How does a binder grip a surface where small hydrophobic side chains lie among charged ones? That is the problem posed by this site on a DUF2922 domain-containing protein from Pseudomonas. Alanine, leucine and valine offer a helical patch to bury, while the glutamates, arginine and lysine around them need water or a polar partner.

The target sequence is: MSQDRFIVSFIADGQPDSRVLAGDTETLSPEEAEALLRVTFTELKSLKISDVQVQKRTKPNETEHDVPGHFKQP

The starting binder is a nanobody: EVQLVESGGGLVQPGRSLTLSCAASGFTGDIVEMGWYRQAPGKQRELVAAIVFRLILYADSVKGRFTISRDNAKNSIYLQMNSLRPEDTALYYCAALDRRDLTKDYWGQGTQVTVSS

Structure prediction before any mutation:
Amino acid sequence: MSQDRFIVSFIADGQPDSRVLAGDTETLSPEEAEALLRVTFTELKSLKISDVQVQKRTKPNETEHDVPGHFKQP
Amino acid sequence: EVQLVESGGGLVQPGRSLTLSCAASGFTGDIVEMGWYRQAPGKQRELVAAIVFRLILYADSVKGRFTISRDNAKNSIYLQMNSLRPEDTALYYCAALDRRDLTKDYWGQGTQVTVSS
């Protein structure tokens, strides 16, 4: 089971945004990322999403279970 | 035409296990996500676990205790819930996304899971 994290950048209803997703895979395609965004964040569910870009964020030398999100806190 | 039917809910003691099932029918396109959501009284509905394409996603609160799986032959997903806690008490919904329109999702009617002494 992988706990890799991915930074997903996108445009939602004309507004640039990004989220951090965690999954059990080595790669994440933009199509997969969009579906994950809609499943994970209800405020994105009905928005028009485009320009999805995915960057893997893996730190194998760090304590993975102690790292919550890597983005700024809300 | 599109139907999602949940089953397997019930009343169980803390520490016990349940398996939820969701059977999908009536889909003519590619189902790109099927998953489990739950809503406790007075709270917002939250994701529990989902299979998105070939990926599996779990809420942090259930990792290590719950396992989602899929049976492609039966077009069904399952949620194995181990080490149940009172805070897992909720109405559990099955949901799905169709690849042709990701802004439209489909929901079942829900199955109640109650974890109480």

Every structure and every verdict on binding here is computed, and none is measured. Residues are numbered sequentially along each chain, not by an antibody scheme.

At the start, the binder's CDR2 loop covers target E32, A35 and L36, CDR3 reaches from target E31 to S46, and binder E33 and L47 meet target V39. Each mutant is made from the best design so far, called the parent, and compared with it. Mutations are always in the binder.

What happens when F53K puts a positive charge in CDR2?

Result: The mutant is less likely to bind, by the model. Binder F53 rests against target E31, E32 and A35, and with lysine there is no reliable placement of the nanobody. Although the glutamates might seem to invite a cation, the broad face of a ring probably suits this stretch of helix better.

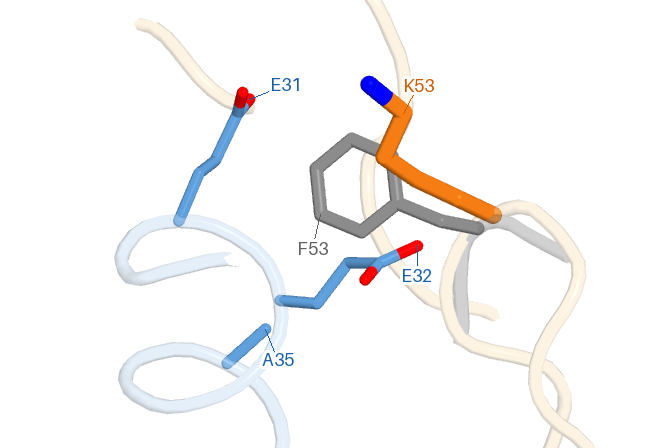
F53K beside target E31, E32 and A35, with the old side chain gray, the new one orange and target residues blue. In every panel, a dashed line is a polar contact in that particular model; the text goes by what most predictions agree on, which may be fewer bonds.

What does G29S/T103S do, with a serine each in CDR1 and CDR3?

Result: The pair is predicted to be tolerated, and the parent stays. Binder position 29 has no lasting contact either way. T103 leans on target S46, whereas serine only grazes that region. Binder V52 gains target V39, perhaps offsetting contacts lost at target T25 and T27.

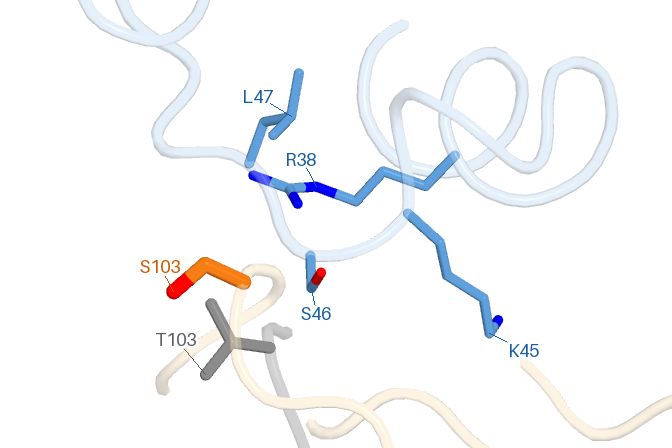
T103S with target R38, K45, S46 and L47.

How does F53Y, which adds a hydroxyl to the CDR2 ring, compare?

Result: Binding is about as likely, by the model, and the mutation is not kept. Tyrosine covers target E31, E32 and A35 just as phenylalanine does, supporting the idea that the ring is what counts.

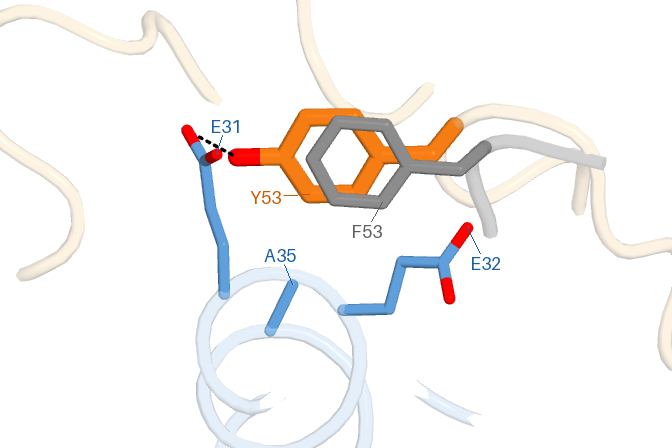
F53Y with target E31, E32 and A35.

What follows when I56V/L102G shortens side chains in CDR2 and CDR3?

Result: The change is predicted to be damaging, and no dependable pose emerges. Binder I56 has no stable target contact, while L102 lies against target E34 and R38. Glycine removes that side chain and adds flexibility, making it the likelier cause, though the two mutations are not separated.

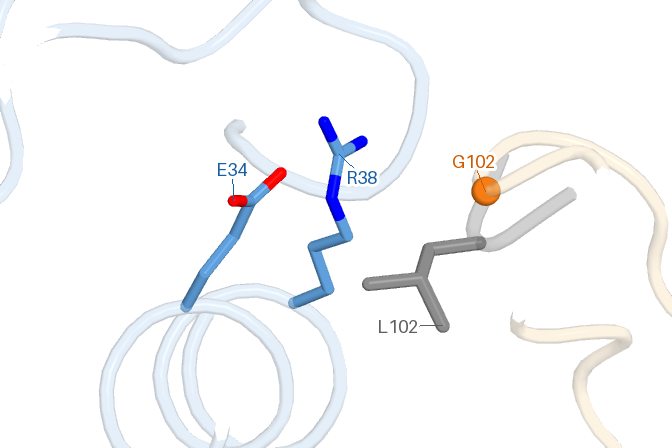
L102G with target E34 and R38.

What about E33W/L102E, which puts a large ring in CDR1 and an acid in CDR3?

Result: Predicted binding is little changed, so the parent remains. Tryptophan touches target V39, as the glutamate it replaces does. The pose shifts, binder E102 finds no steady partner, and T103 leaves target S46. The contacts do not explain why these losses cost so little.

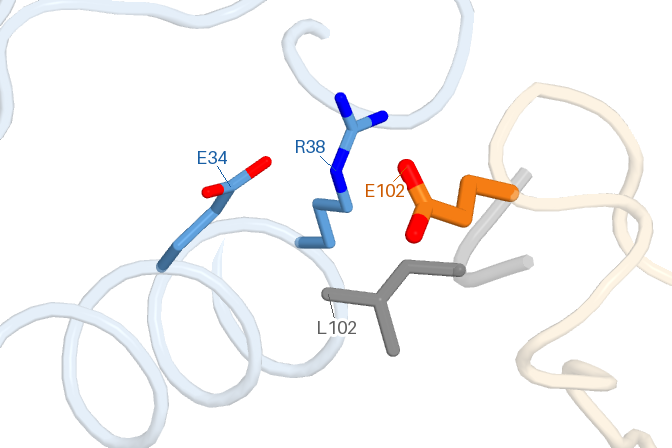
L102E with target E34 and R38.

Does it matter if L97M swaps a branched CDR3 side chain for an unbranched one?

Result: The mutant is far more likely to bind, by the model, and becomes the parent. Leucine only brushes target A35 and V39, whereas methionine settles against A35 and K45. Its longer, flexible chain may fit this space more easily. The gain comes even though binder R54 loses a hydrogen bond to target T27.

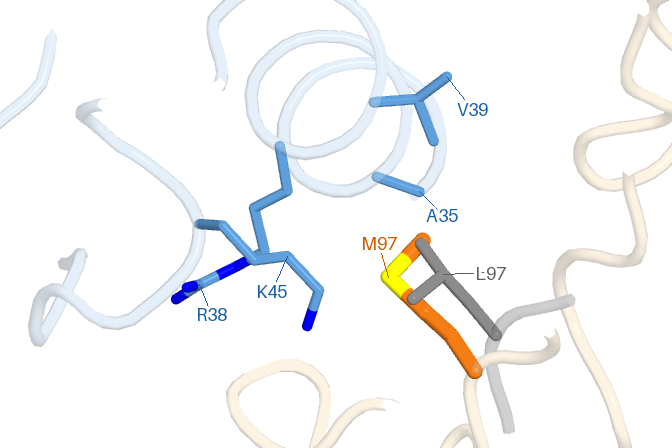
L97M with target A35, R38, V39 and K45.

What if M97S makes the same position small and polar?

Result: Serine is predicted to be tolerated, but methionine stays. A hydrogen bond to target K45 replaces the packing on A35 and K45, while binder L102 trades target R38 for A35. Hydrophobic reach alone therefore cannot explain position 97; engaging the lysine, or simply shedding leucine's shape, may be what helps.

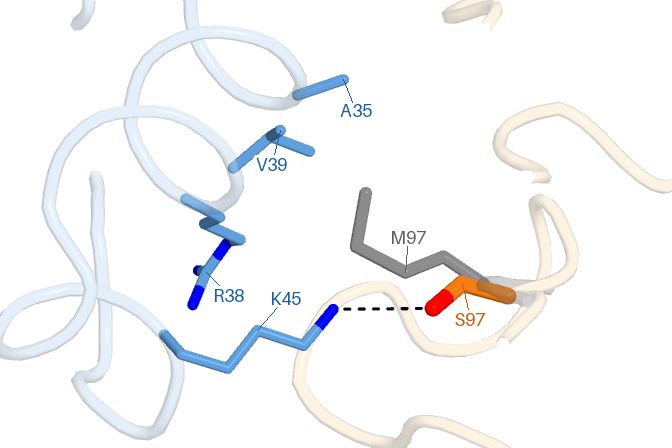
M97S with target A35, R38, V39 and K45.

How does CDR3 respond to L102K/T103H?

Result: By the model, this mutant is less likely to bind. Binder K102 forms a salt bridge with target E34 and still meets R38, while binder H103 hydrogen-bonds to the backbone of target S46 and touches K48. However, binder M97 loses both target A35 and K45. Exposed polar contacts compete with water and may not repay that lost packing.

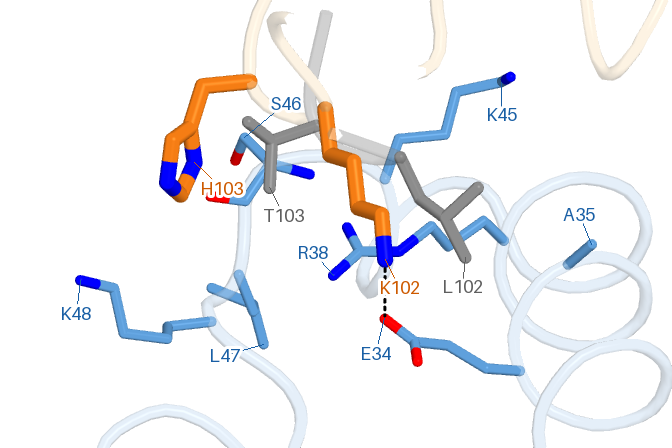
L102K/T103H with target E34, A35, R38 and K45 to K48.

What comes of adding two rings to CDR2 with A50F/L55F?

Result: The pair is predicted to be neutral and is not carried forward. Binder F50 presses on target V39, which alanine hardly reaches. F55 keeps leucine's contacts with target T25 and L36 and extends to L28, E32 and F71 to Q73. Other contacts form too, but binder L47, L57 and M97 lose packing, so the bulk seems to rearrange the interface without improving it.

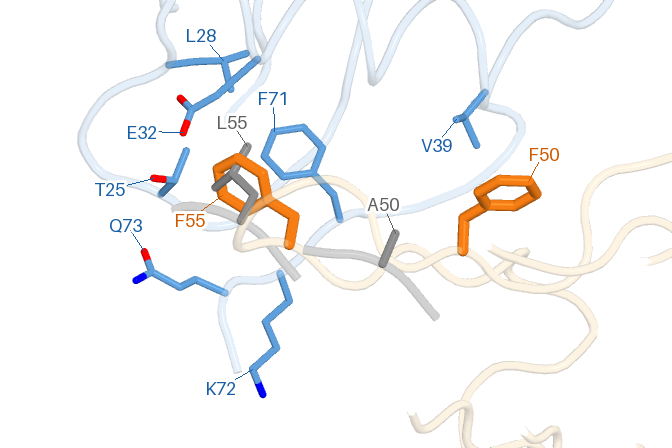
A50F/L55F with target T25, L28, E32, V39 and F71 to Q73.

How does A50Y/M97D fare, pairing a CDR2 ring with a CDR3 acid?

Result: It is predicted to be severely damaging. Binder Y50 meets target V39 and D97 makes a salt bridge with target K45, but binder E33, L55 and L102 lose target V39, L36 and E34, respectively. A carboxylate may be costly so near the hydrophobic patch, although the tyrosine could share the blame.

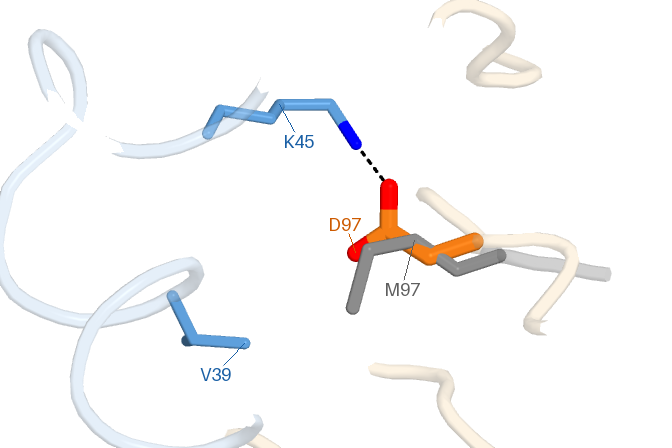
M97D with target V39 and K45, the old binder laid onto the new pose.

What does T103D do by placing an acid farther along CDR3?

Result: Binding becomes less likely, by the model. Aspartate sits against target S46 just as threonine does, so the contacts offer no explanation. One possibility is that the charge gives up some water without gaining a partner.

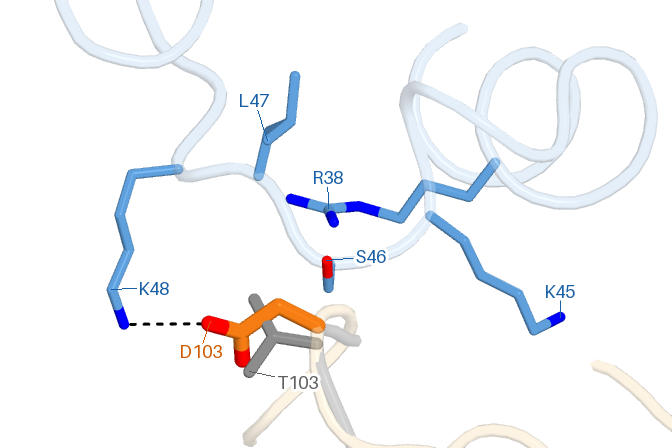
T103D with target R38 and K45 to K48.

What happens with F53Y/K104F, which combines the CDR2 tyrosine with a ring in CDR3?

Result: The combination is predicted to be damaging. Binder Y53 keeps the ring's packing and adds a hydrogen bond to target E31. Binder K104 only skims target K45, and F104 holds no contact. Since F53Y alone is tolerated in the starting design, suspicion falls on K104F, which may leave a hydrophobic ring exposed.

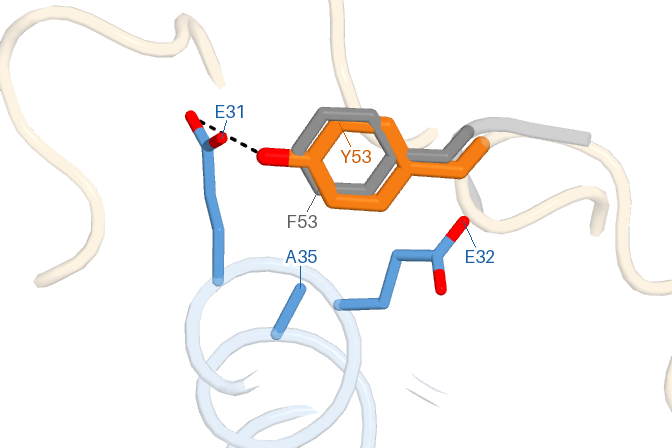
F53Y with target E31, E32 and A35.

What is the effect of L55S/D105N, which shrinks a CDR2 side chain and removes a CDR3 charge?

Result: The pair is predicted to be advantageous and joins L97M in the parent. Binder S55 keeps target L36, and R54 takes over the packing on target T25. Binder N105 hydrogen-bonds to target K45 in place of a salt bridge. Meanwhile binder L57 gains target V39, and M97 loses target K45. CDR2 may sit more comfortably, but neither mutation can be credited alone.

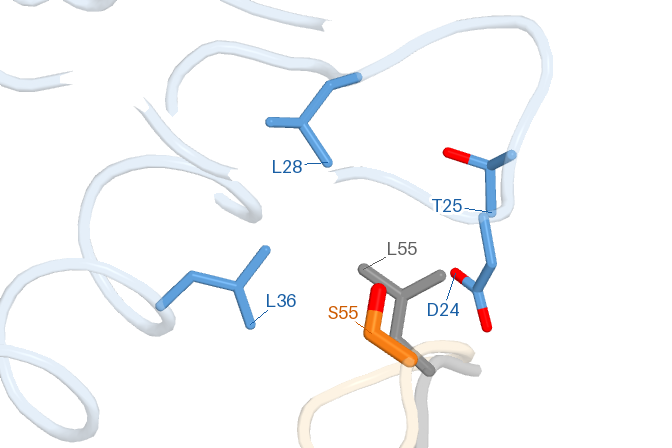
L55S with target D24, T25, L28 and L36.

What if R54E/L57W reverses a charge and enlarges a side chain in CDR2?

Result: The mutant is far less likely to bind, by the model, and has no trustworthy pose. In the parent, R54 hydrogen-bonds to target T27 and forms a salt bridge with E32, while binder L57 covers target L36 and V39. Glutamate probably repels target E32, and tryptophan may crowd the helix; either could be responsible.

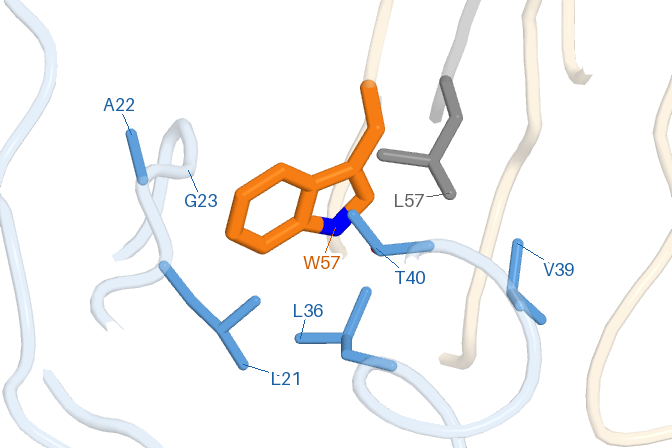
L57W with target L21 to G23, L36, V39 and T40.

How does F53Y behave on its own in the current parent?

Result: Once more it is predicted to be tolerated, and phenylalanine stays. Tyrosine retains the packing and hydrogen-bonds to target E31, while binder M97 gains target V39. The new bond may merely replace one with water.

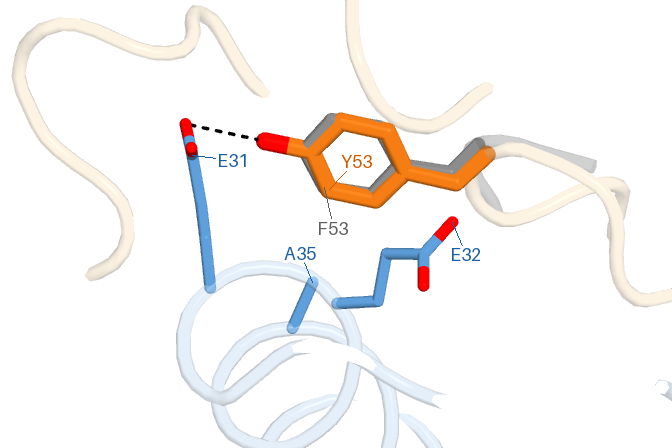
F53Y with target E31, E32 and A35.

What does G29S/E33A change in CDR1?

Result: This mutant is more likely to bind, by the model, and becomes the parent. Binder E33 lies against target V39, but neither A33 nor S29 makes a lasting contact, so no new interaction explains the gain. Removing an acid from beside a hydrophobic residue may help. Yet the earlier E33W mutant, which also carries L102E, shows no gain, and a role for S29 cannot be excluded.

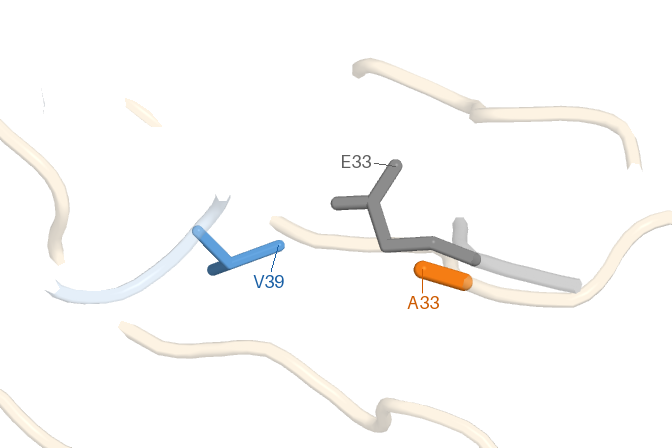
E33A with target V39.

The best design overall is G29S/E33A/L55S/L97M/D105N. It has a confidently predicted interface and is far more likely to bind than the starting nanobody, by the model.

Its sequence is: EVQLVESGGGLVQPGRSLTLSCAASGFTSDIVAMGWYRQAPGKQRELVAAIVFRSILYADSVKGRFTISRDNAKNSIYLQMNSLRPEDTALYYCAAMDRRDLTKNYWGQGTQVTVSS

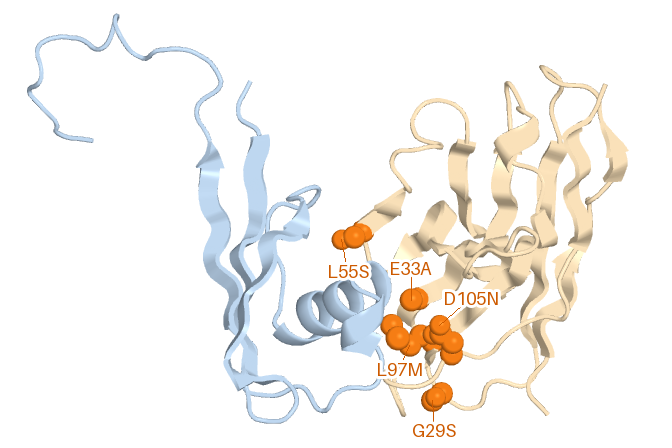
The final complex, with the target pale blue, the binder pale orange and side chains that differ from the start as orange spheres.

What, then, does this target want? The predictions favor a hydrophobic cover over target A35, L36 and V39, supplied by binder L47, V52, L57 and M97. Beside it they favor an aromatic ring at binder position 53, either phenylalanine or tyrosine. Position 97 gives the clearest single gain, with methionine preferred to leucine and serine doing about as well as methionine.

Around that center, the favored design pairs binder R54 and R99 with target E32 and E31. It uses neutral polar side chains at binder positions 55, 103 and 105 to meet target D24, S46 and K45, respectively. Binder L102 rests on target E34 and offers its backbone to K45. Small residues at binder positions 33 and 55 are favored, though each is tested only alongside another mutation.

The predictions argue against lysine at binder position 53 and aspartate at 103. Paired mutations also cast doubt on acids at 54 and 97, glycine or lysine at 102, and large rings at 57 and 104. Extra bulk or a new salt bridge is no assurance of better predicted binding, especially when existing packing is lost in exchange.